The target is a DUF1476 family protein from Acetobacteraceae.

Target sequence: MTQIQTALAADITLHSLEQATAESPRARRNLLIGLWAGRRLGLPEAELPRYALDVMWVDHAEPGDADVIHKLAADFDAAGCCVGDEALRSELTVAQRRAYAETVLHLL

Starting minibinder: RRRLLRKLERILEKFKNEGDEFAELIQAIIDFYENGGDDSAEEKLLKKLKKMGFTEEEAERFFKKLLKILFEDQ

Modelled complex:
Amino acid sequence: MTQIQTALAADITLHSLEQATAESPRARRNLLIGLWAGRRLGLPEAELPRYALDVMWVDHAEPGDADVIHKLAADFDAAGCCVGDEALRSELTVAQRRAYAETVLHLL
Amino acid sequence: RRRLLRKLERILEKFKNEGDEFAELIQAIIDFYENGGDDSAEEKLLKKLKKMGFTEEEAERFFKKLLKILFEDQ
Repeated sequence: MTQIQTALAADITLHSLEQATAESPRARRNLLIGLWAGRRLGLPEAELPRYALDVMWVDHAEPGDADVIHKLAADFDAAGCCVGDEALRSELTVAQRRAYAETVLHLL
Repeated sequence: RRRLLRKLERILEKFKNEGDEFAELIQAIIDFYENGGDDSAEEKLLKKLKKMGFTEEEAERFFKKLLKILFEDQ
């Protein structure tokens, strides 16, 4: 518990998230889509790791992508960005494929 | 060589049921490695990467990194 409390109190960095997702393609997918979405939302680079963590946080380990898509759609709606479901699903598919490729390279 | 192939096969088994597309990528890498990186296996791997949404440049970058891991001493 103490290390978890210390990690939660520390600044979230891109490096720490890269390490935490290195062996999990699903977690890495959520990191990648979170970074993409945060940039599309116009967030400063310093805030991107925290946003990506929020995206990772909403993912349940159920089949499908509904929780992640719903969060992204809601955030884009709240920001007034015109990003439809089809574009979101397309970007998530790209993120998933790249996450698998990067995970294979890491595990070798 | 045998250890790396065994590692690839373990990765394939771990992700076999999580996505047909990912399993197909791993299998293409195994085939490429078993054939010593011949041109036919290379073409299949690059074609698979493009089907996965990689641009030609991204597929080539991934492929170059893969070659270092599979065939080159560090």

All structures and effects described here come from computation, and none has been measured in the laboratory.

The first candidate combines E21N and F54H and is predicted to weaken binding. In the starting binder, E21 on helix 2 forms a salt bridge with target R97, and the loop residue F54 rests against target A101. Asparagine lacks the charge and histidine is more polar than phenylalanine, so either could be responsible. The complex cannot be modelled reliably, and the starting design remains the running best.

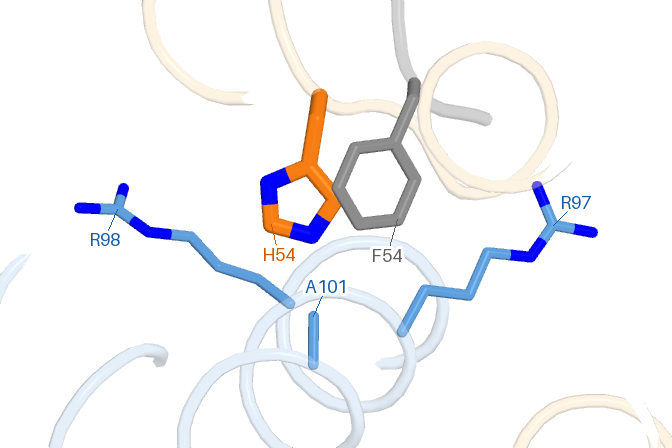
F54H near target R97, R98 and A101, with the old side chain in gray, the new one in orange and target residues in blue. Each close-up shows one of several predicted models, with close polar atoms joined by dashes; some don't hold up in repeat predictions, and the text doesn't count them.

F22W with F62L is predicted to be strongly deleterious. Binder F22, on helix 2, lies against target Y100 and V104, while F62, on helix 4, covers target A101 and L105. Tryptophan may crowd the first site and leucine may underfill the second, but no dependable binding arrangement emerges to check either idea.

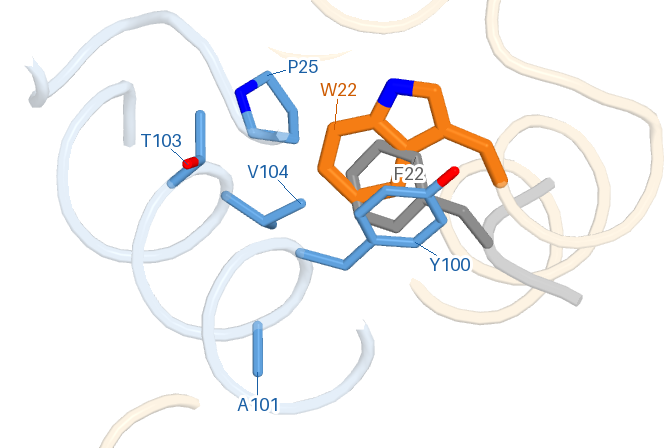
F22W beside target P25, Y100, T103 and V104.

Pairing K7E with E58R is predicted to weaken binding greatly. K7, on helix 1, hydrogen-bonds to the backbone of target L107 and touches L108, and E58, on helix 4, forms a salt bridge with target R98. The new placement is uncertain, but both charges are reversed, which would plausibly repel the binder from R98 and from the target's C-terminus.

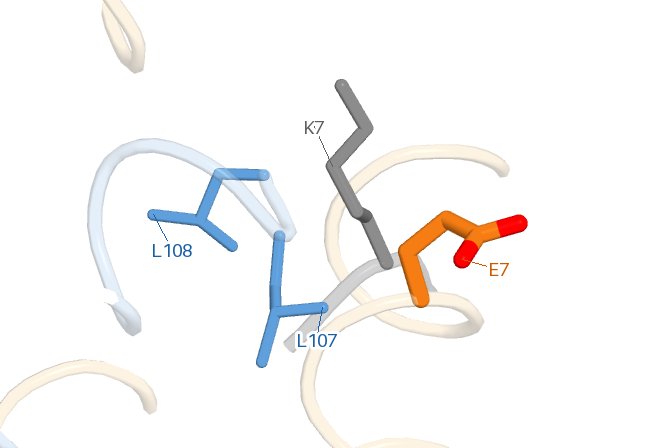
K7E next to target L107 and L108.

Next come F22M and F62Y, which together are predicted to strengthen binding. The flexible M22 preserves the contacts with target Y100 and V104. Y62 still covers target A101 and L105 and adds a hydrogen bond to the A101 backbone. Elsewhere, binder I11 reaches target L108 and binder E18 gains a backbone hydrogen bond with target Y100, although K7 loses its bond to target L107. Keeping the nonpolar contacts while adding polar ones may explain the gain. Both substitutions enter the running best.

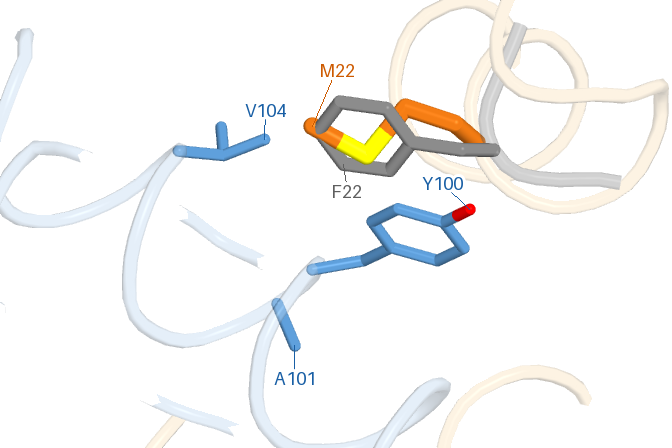
F22M with target Y100, A101 and V104.

The helix 1 substitutions L4K and K14R are predicted to be beneficial. Neither original residue has a lasting contact with the target, whereas K4 grazes target L108 and R14 grazes target E23 and L107. Positive charge could suit the nearby glutamate and C-terminus, though such light contacts explain little. This candidate becomes the running best.

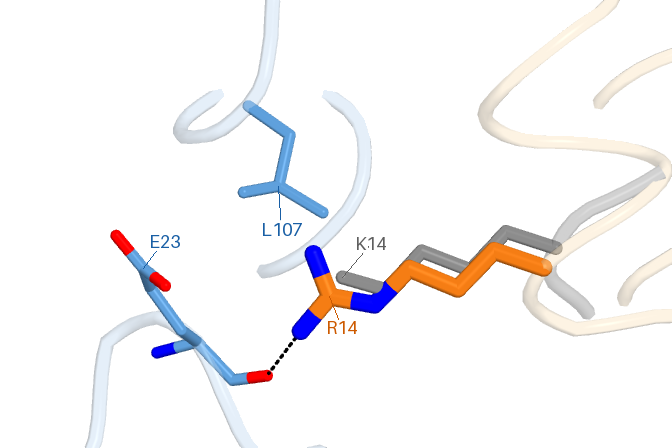
K14R near target E23 and L107.

With F15W and K51N, binding is predicted to weaken. F15, on helix 1, sits against target P25, T103 and L107. The larger tryptophan reaches target Y100 and V104 but gives up L107, while binder I11 loses target L108 and M22 loses target P25. Position 51, on helix 3, only brushes target R97 in either form. The bigger ring may be disturbing its neighbours' fit.

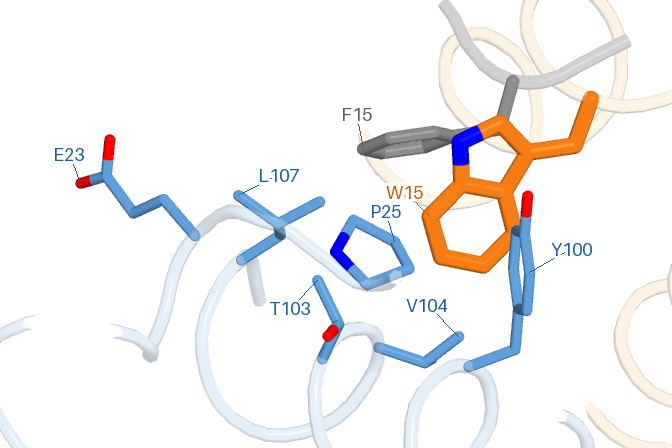
F15W among target P25, Y100, T103, V104 and L107.

The candidate carrying F15N and F54Q is also predicted to be deleterious. N15 retains only a faint contact with target L107. F54 lies against target R98 and A101 in the running best, but Q54 merely skims A101, and binder G53 loses its backbone hydrogen bond with R98. Polar amides probably cannot replace the broad nonpolar faces of these rings.

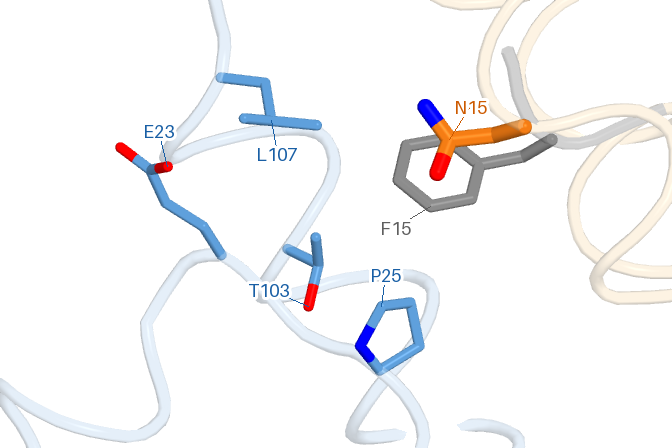
F15N with target P25, T103 and L107.

M52Q together with F54E is predicted to weaken binding. At the end of helix 3, Q52 touches target R97 as the methionine did. E54 might seem a natural partner for target R98, yet it hardly reaches that residue and leaves target A101, and the G53 hydrogen bond disappears. Charge appears to be a poor exchange for the ring here.

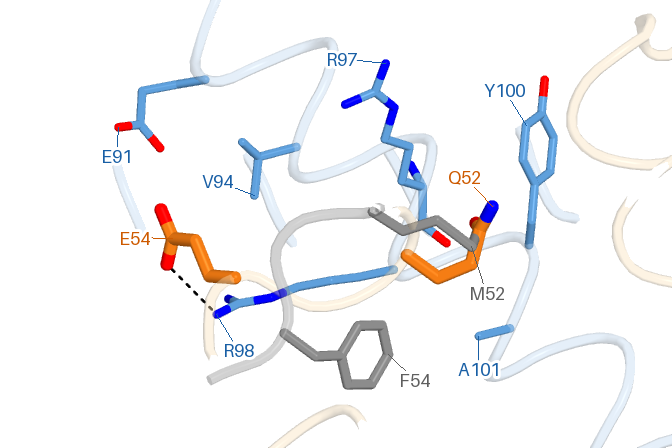
M52Q and F54E near target R97, R98, Y100 and A101.

A large loss of binding is predicted for L49A with K65F. L49, on helix 3, only grazes target A101, so shortening it may mainly harm the binder's own core. K65, on helix 4, lies along target L105, where a rigid ring might fit less easily than a flexible chain. Both ideas are tentative, since the modelled complex is unreliable.

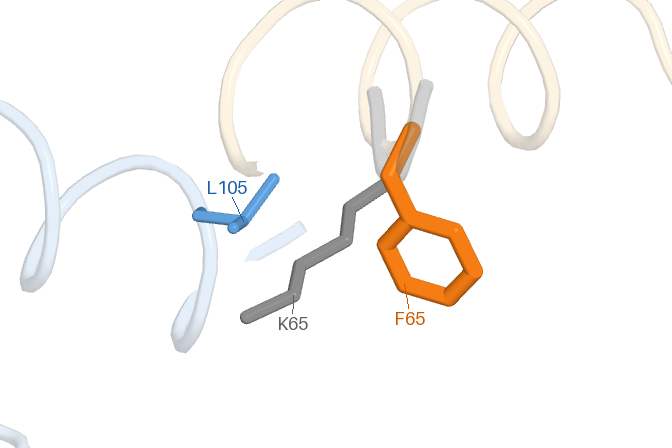
K65F beside target L105, with the variant laid onto the earlier design's pose.

G53I and Y62R are predicted to be highly deleterious as a pair. Isoleucine loses the backbone hydrogen bond that G53 makes with target R98, perhaps because the loop needs glycine's flexibility. R62 gains a salt bridge with target E102 and still touches L105, but abandons A101, while binder K65 and I69 lose target L105. The new salt bridge does not appear to make up for these losses.

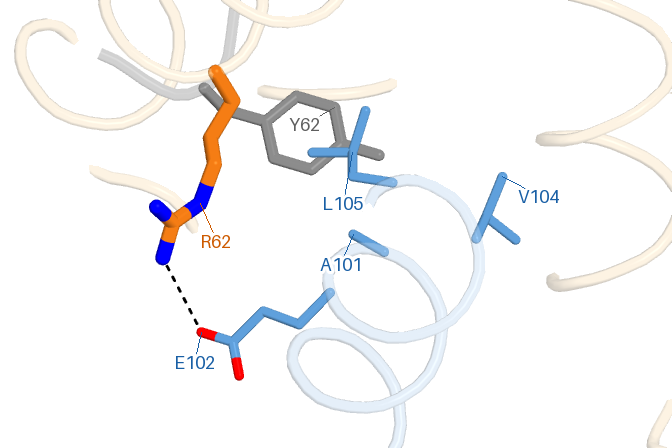
Y62R with target A101, E102, V104 and L105.

Combining R14V with F54L is predicted to weaken binding. Valine loses the arginine's light contacts with target E23 and L107, leucine loses those of F54 with target R98 and A101, and binder F15 slips off target T103. Leucine is still nonpolar, which suggests that size and shape also count at position 54.

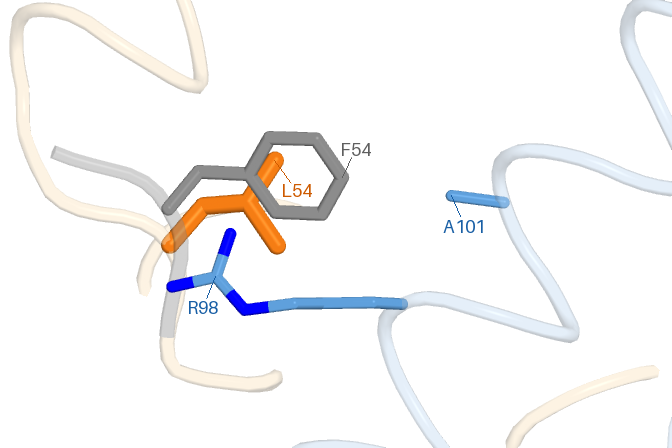
F54L near target R98 and A101.

For L25E with L66W, binding is predicted to weaken sharply. Binder L25, on helix 2, meets target A101, and L66, on helix 4, meets target L105. No trustworthy complex is obtained, but burying a charge at one nonpolar site and forcing a bulky ring into another could each be costly.

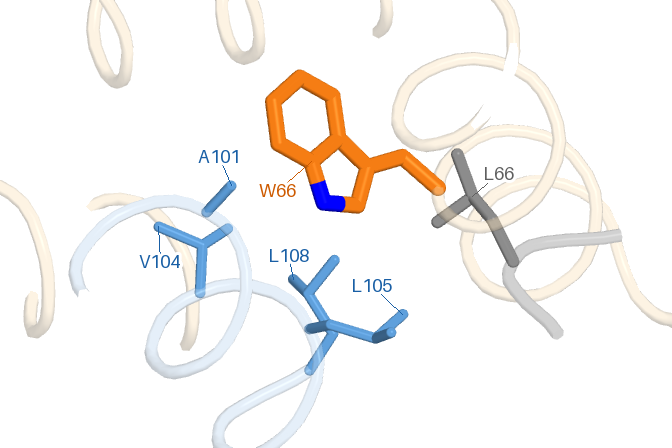
L66W among target A101, V104, L105 and L108.

The following candidate, E21M with E58Q, is predicted to be strongly deleterious. M21 still lies against target R97 and Q58 just reaches target R98, but neither can form a salt bridge. Binder M22 also loses target P25 and T103. Removing both negative charges probably leaves the adjacent arginines poorly matched.

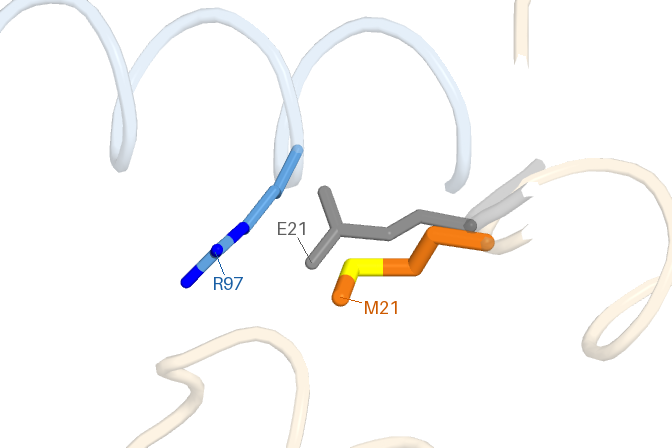
E21M beside target R97.

L49Y plus F54N is predicted to weaken binding considerably. Y49 touches target A101 as lightly as the leucine did, while N54 leaves A101 and only skims target R98. The hydrogen bonds from binder E18, G53 and Y62 are lost, although K7 regains its bond to target L107. Losing the loop's ring, or crowding the core with tyrosine, may shift the binder.

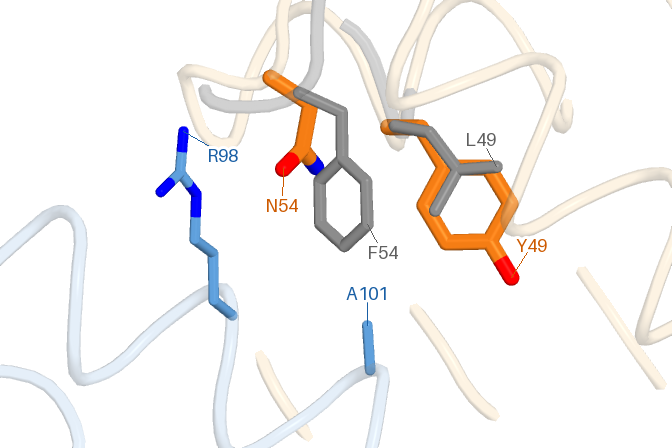
F54N and L49Y near target R98 and A101.

R14L and L25T are likewise predicted to be very deleterious. L14 no longer reaches target E23 or L107, and the smaller, more polar T25 loses target A101. Binder F15 picks up target Y100 and V104, but E21 lies less closely against target R97. The loss may reflect poorer coverage both at the edge of the site and in its middle.

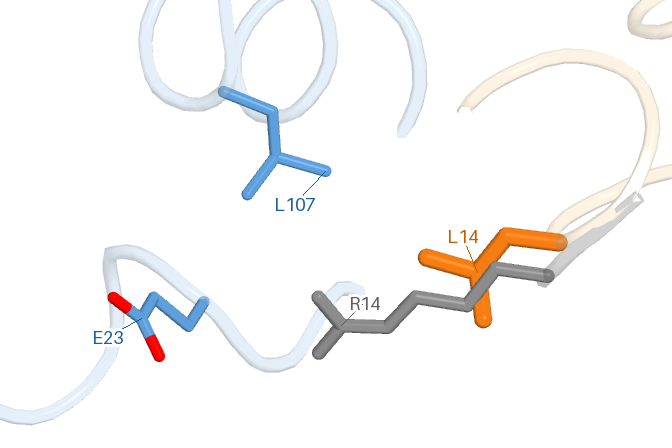
R14L near target E23 and L107.

The conservative-looking pair E21Q and K65R is predicted to weaken binding greatly. R65 keeps the contact with target L105, and Q21 stays against target R97 without the salt bridge. Binder M22 loses target P25 and T103, and G53 loses its bond with target R98. The missing negative charge is a plausible cause, though R65 cannot be excluded.

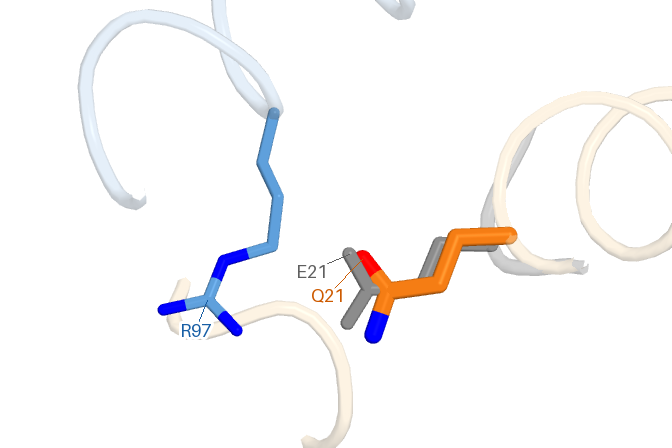
E21Q beside target R97.

R2N with I29T is predicted to strengthen binding. Position 2, on helix 1, has no stable target contact before or after, and on helix 2 the threonine gives up a faint contact of I29 with target V104. Elsewhere, binder K7 bonds to the backbone of target L107, M22 gains target V104 and L25 gains target Y100. E18 loses its backbone hydrogen bond and E21 its salt bridge with target R97, which now pairs with binder E58. The substituted residues' own contacts do not explain the gain, so it may come from a subtle repositioning. Both substitutions are kept.

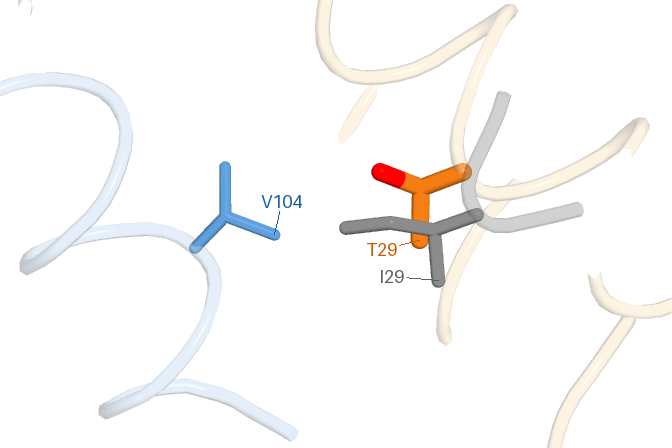
I29T near target V104.

This last candidate is the best overall. It carries R2N, L4K, K14R, F22M, I29T and F62Y, has a confidently modelled interface, and is predicted to bind far more strongly than the starting design.

Final minibinder: RNRKLRKLERILERFKNEGDEMAELIQATIDFYENGGDDSAEEKLLKKLKKMGFTEEEAERYFKKLLKILFEDQ

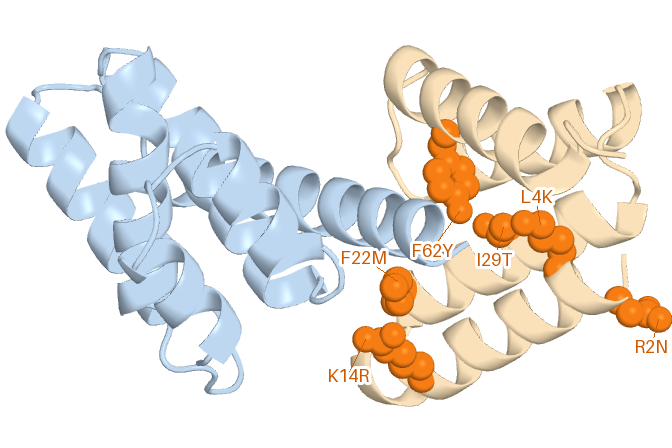
The final complex, with the target in pale blue, the binder in pale orange and side chains that differ from the start as orange spheres.

The predictions favor a binder that covers the nonpolar face of the target's C-terminal helix, from Y100 through to the terminal L108, with closely fitting side chains. On the binder, that means F15 against target P25, T103 and L107, a flexible M22 against target Y100, T103 and V104, and L25 against target Y100 and A101. Aromatic rings are favored at binder positions 54 and 62, both touching target A101, though the Y62 hydrogen bond is absent from the final model. Binder K65, L66 and I69 surround target L105, while L8, I11, I69 and L70 enclose target L108.

Around this patch, the predictions favor complementary charges and hydrogen bonds. Binder K7 bonds to the backbone of target L107 and L108, R14 pairs with target E23, E58 pairs with target R97 and R98, and G53 makes a backbone hydrogen bond with R97. Glutamate also seems worth keeping at position 21, even though it ends up against target Y100 without its salt bridge.

The predictions disfavor removing these acidic side chains, replacing F54, putting polar residues at positions 15 or 25, and introducing tryptophan at 15, 22 or 66. Because every candidate changes two residues at once, each preference for a single position remains an inference.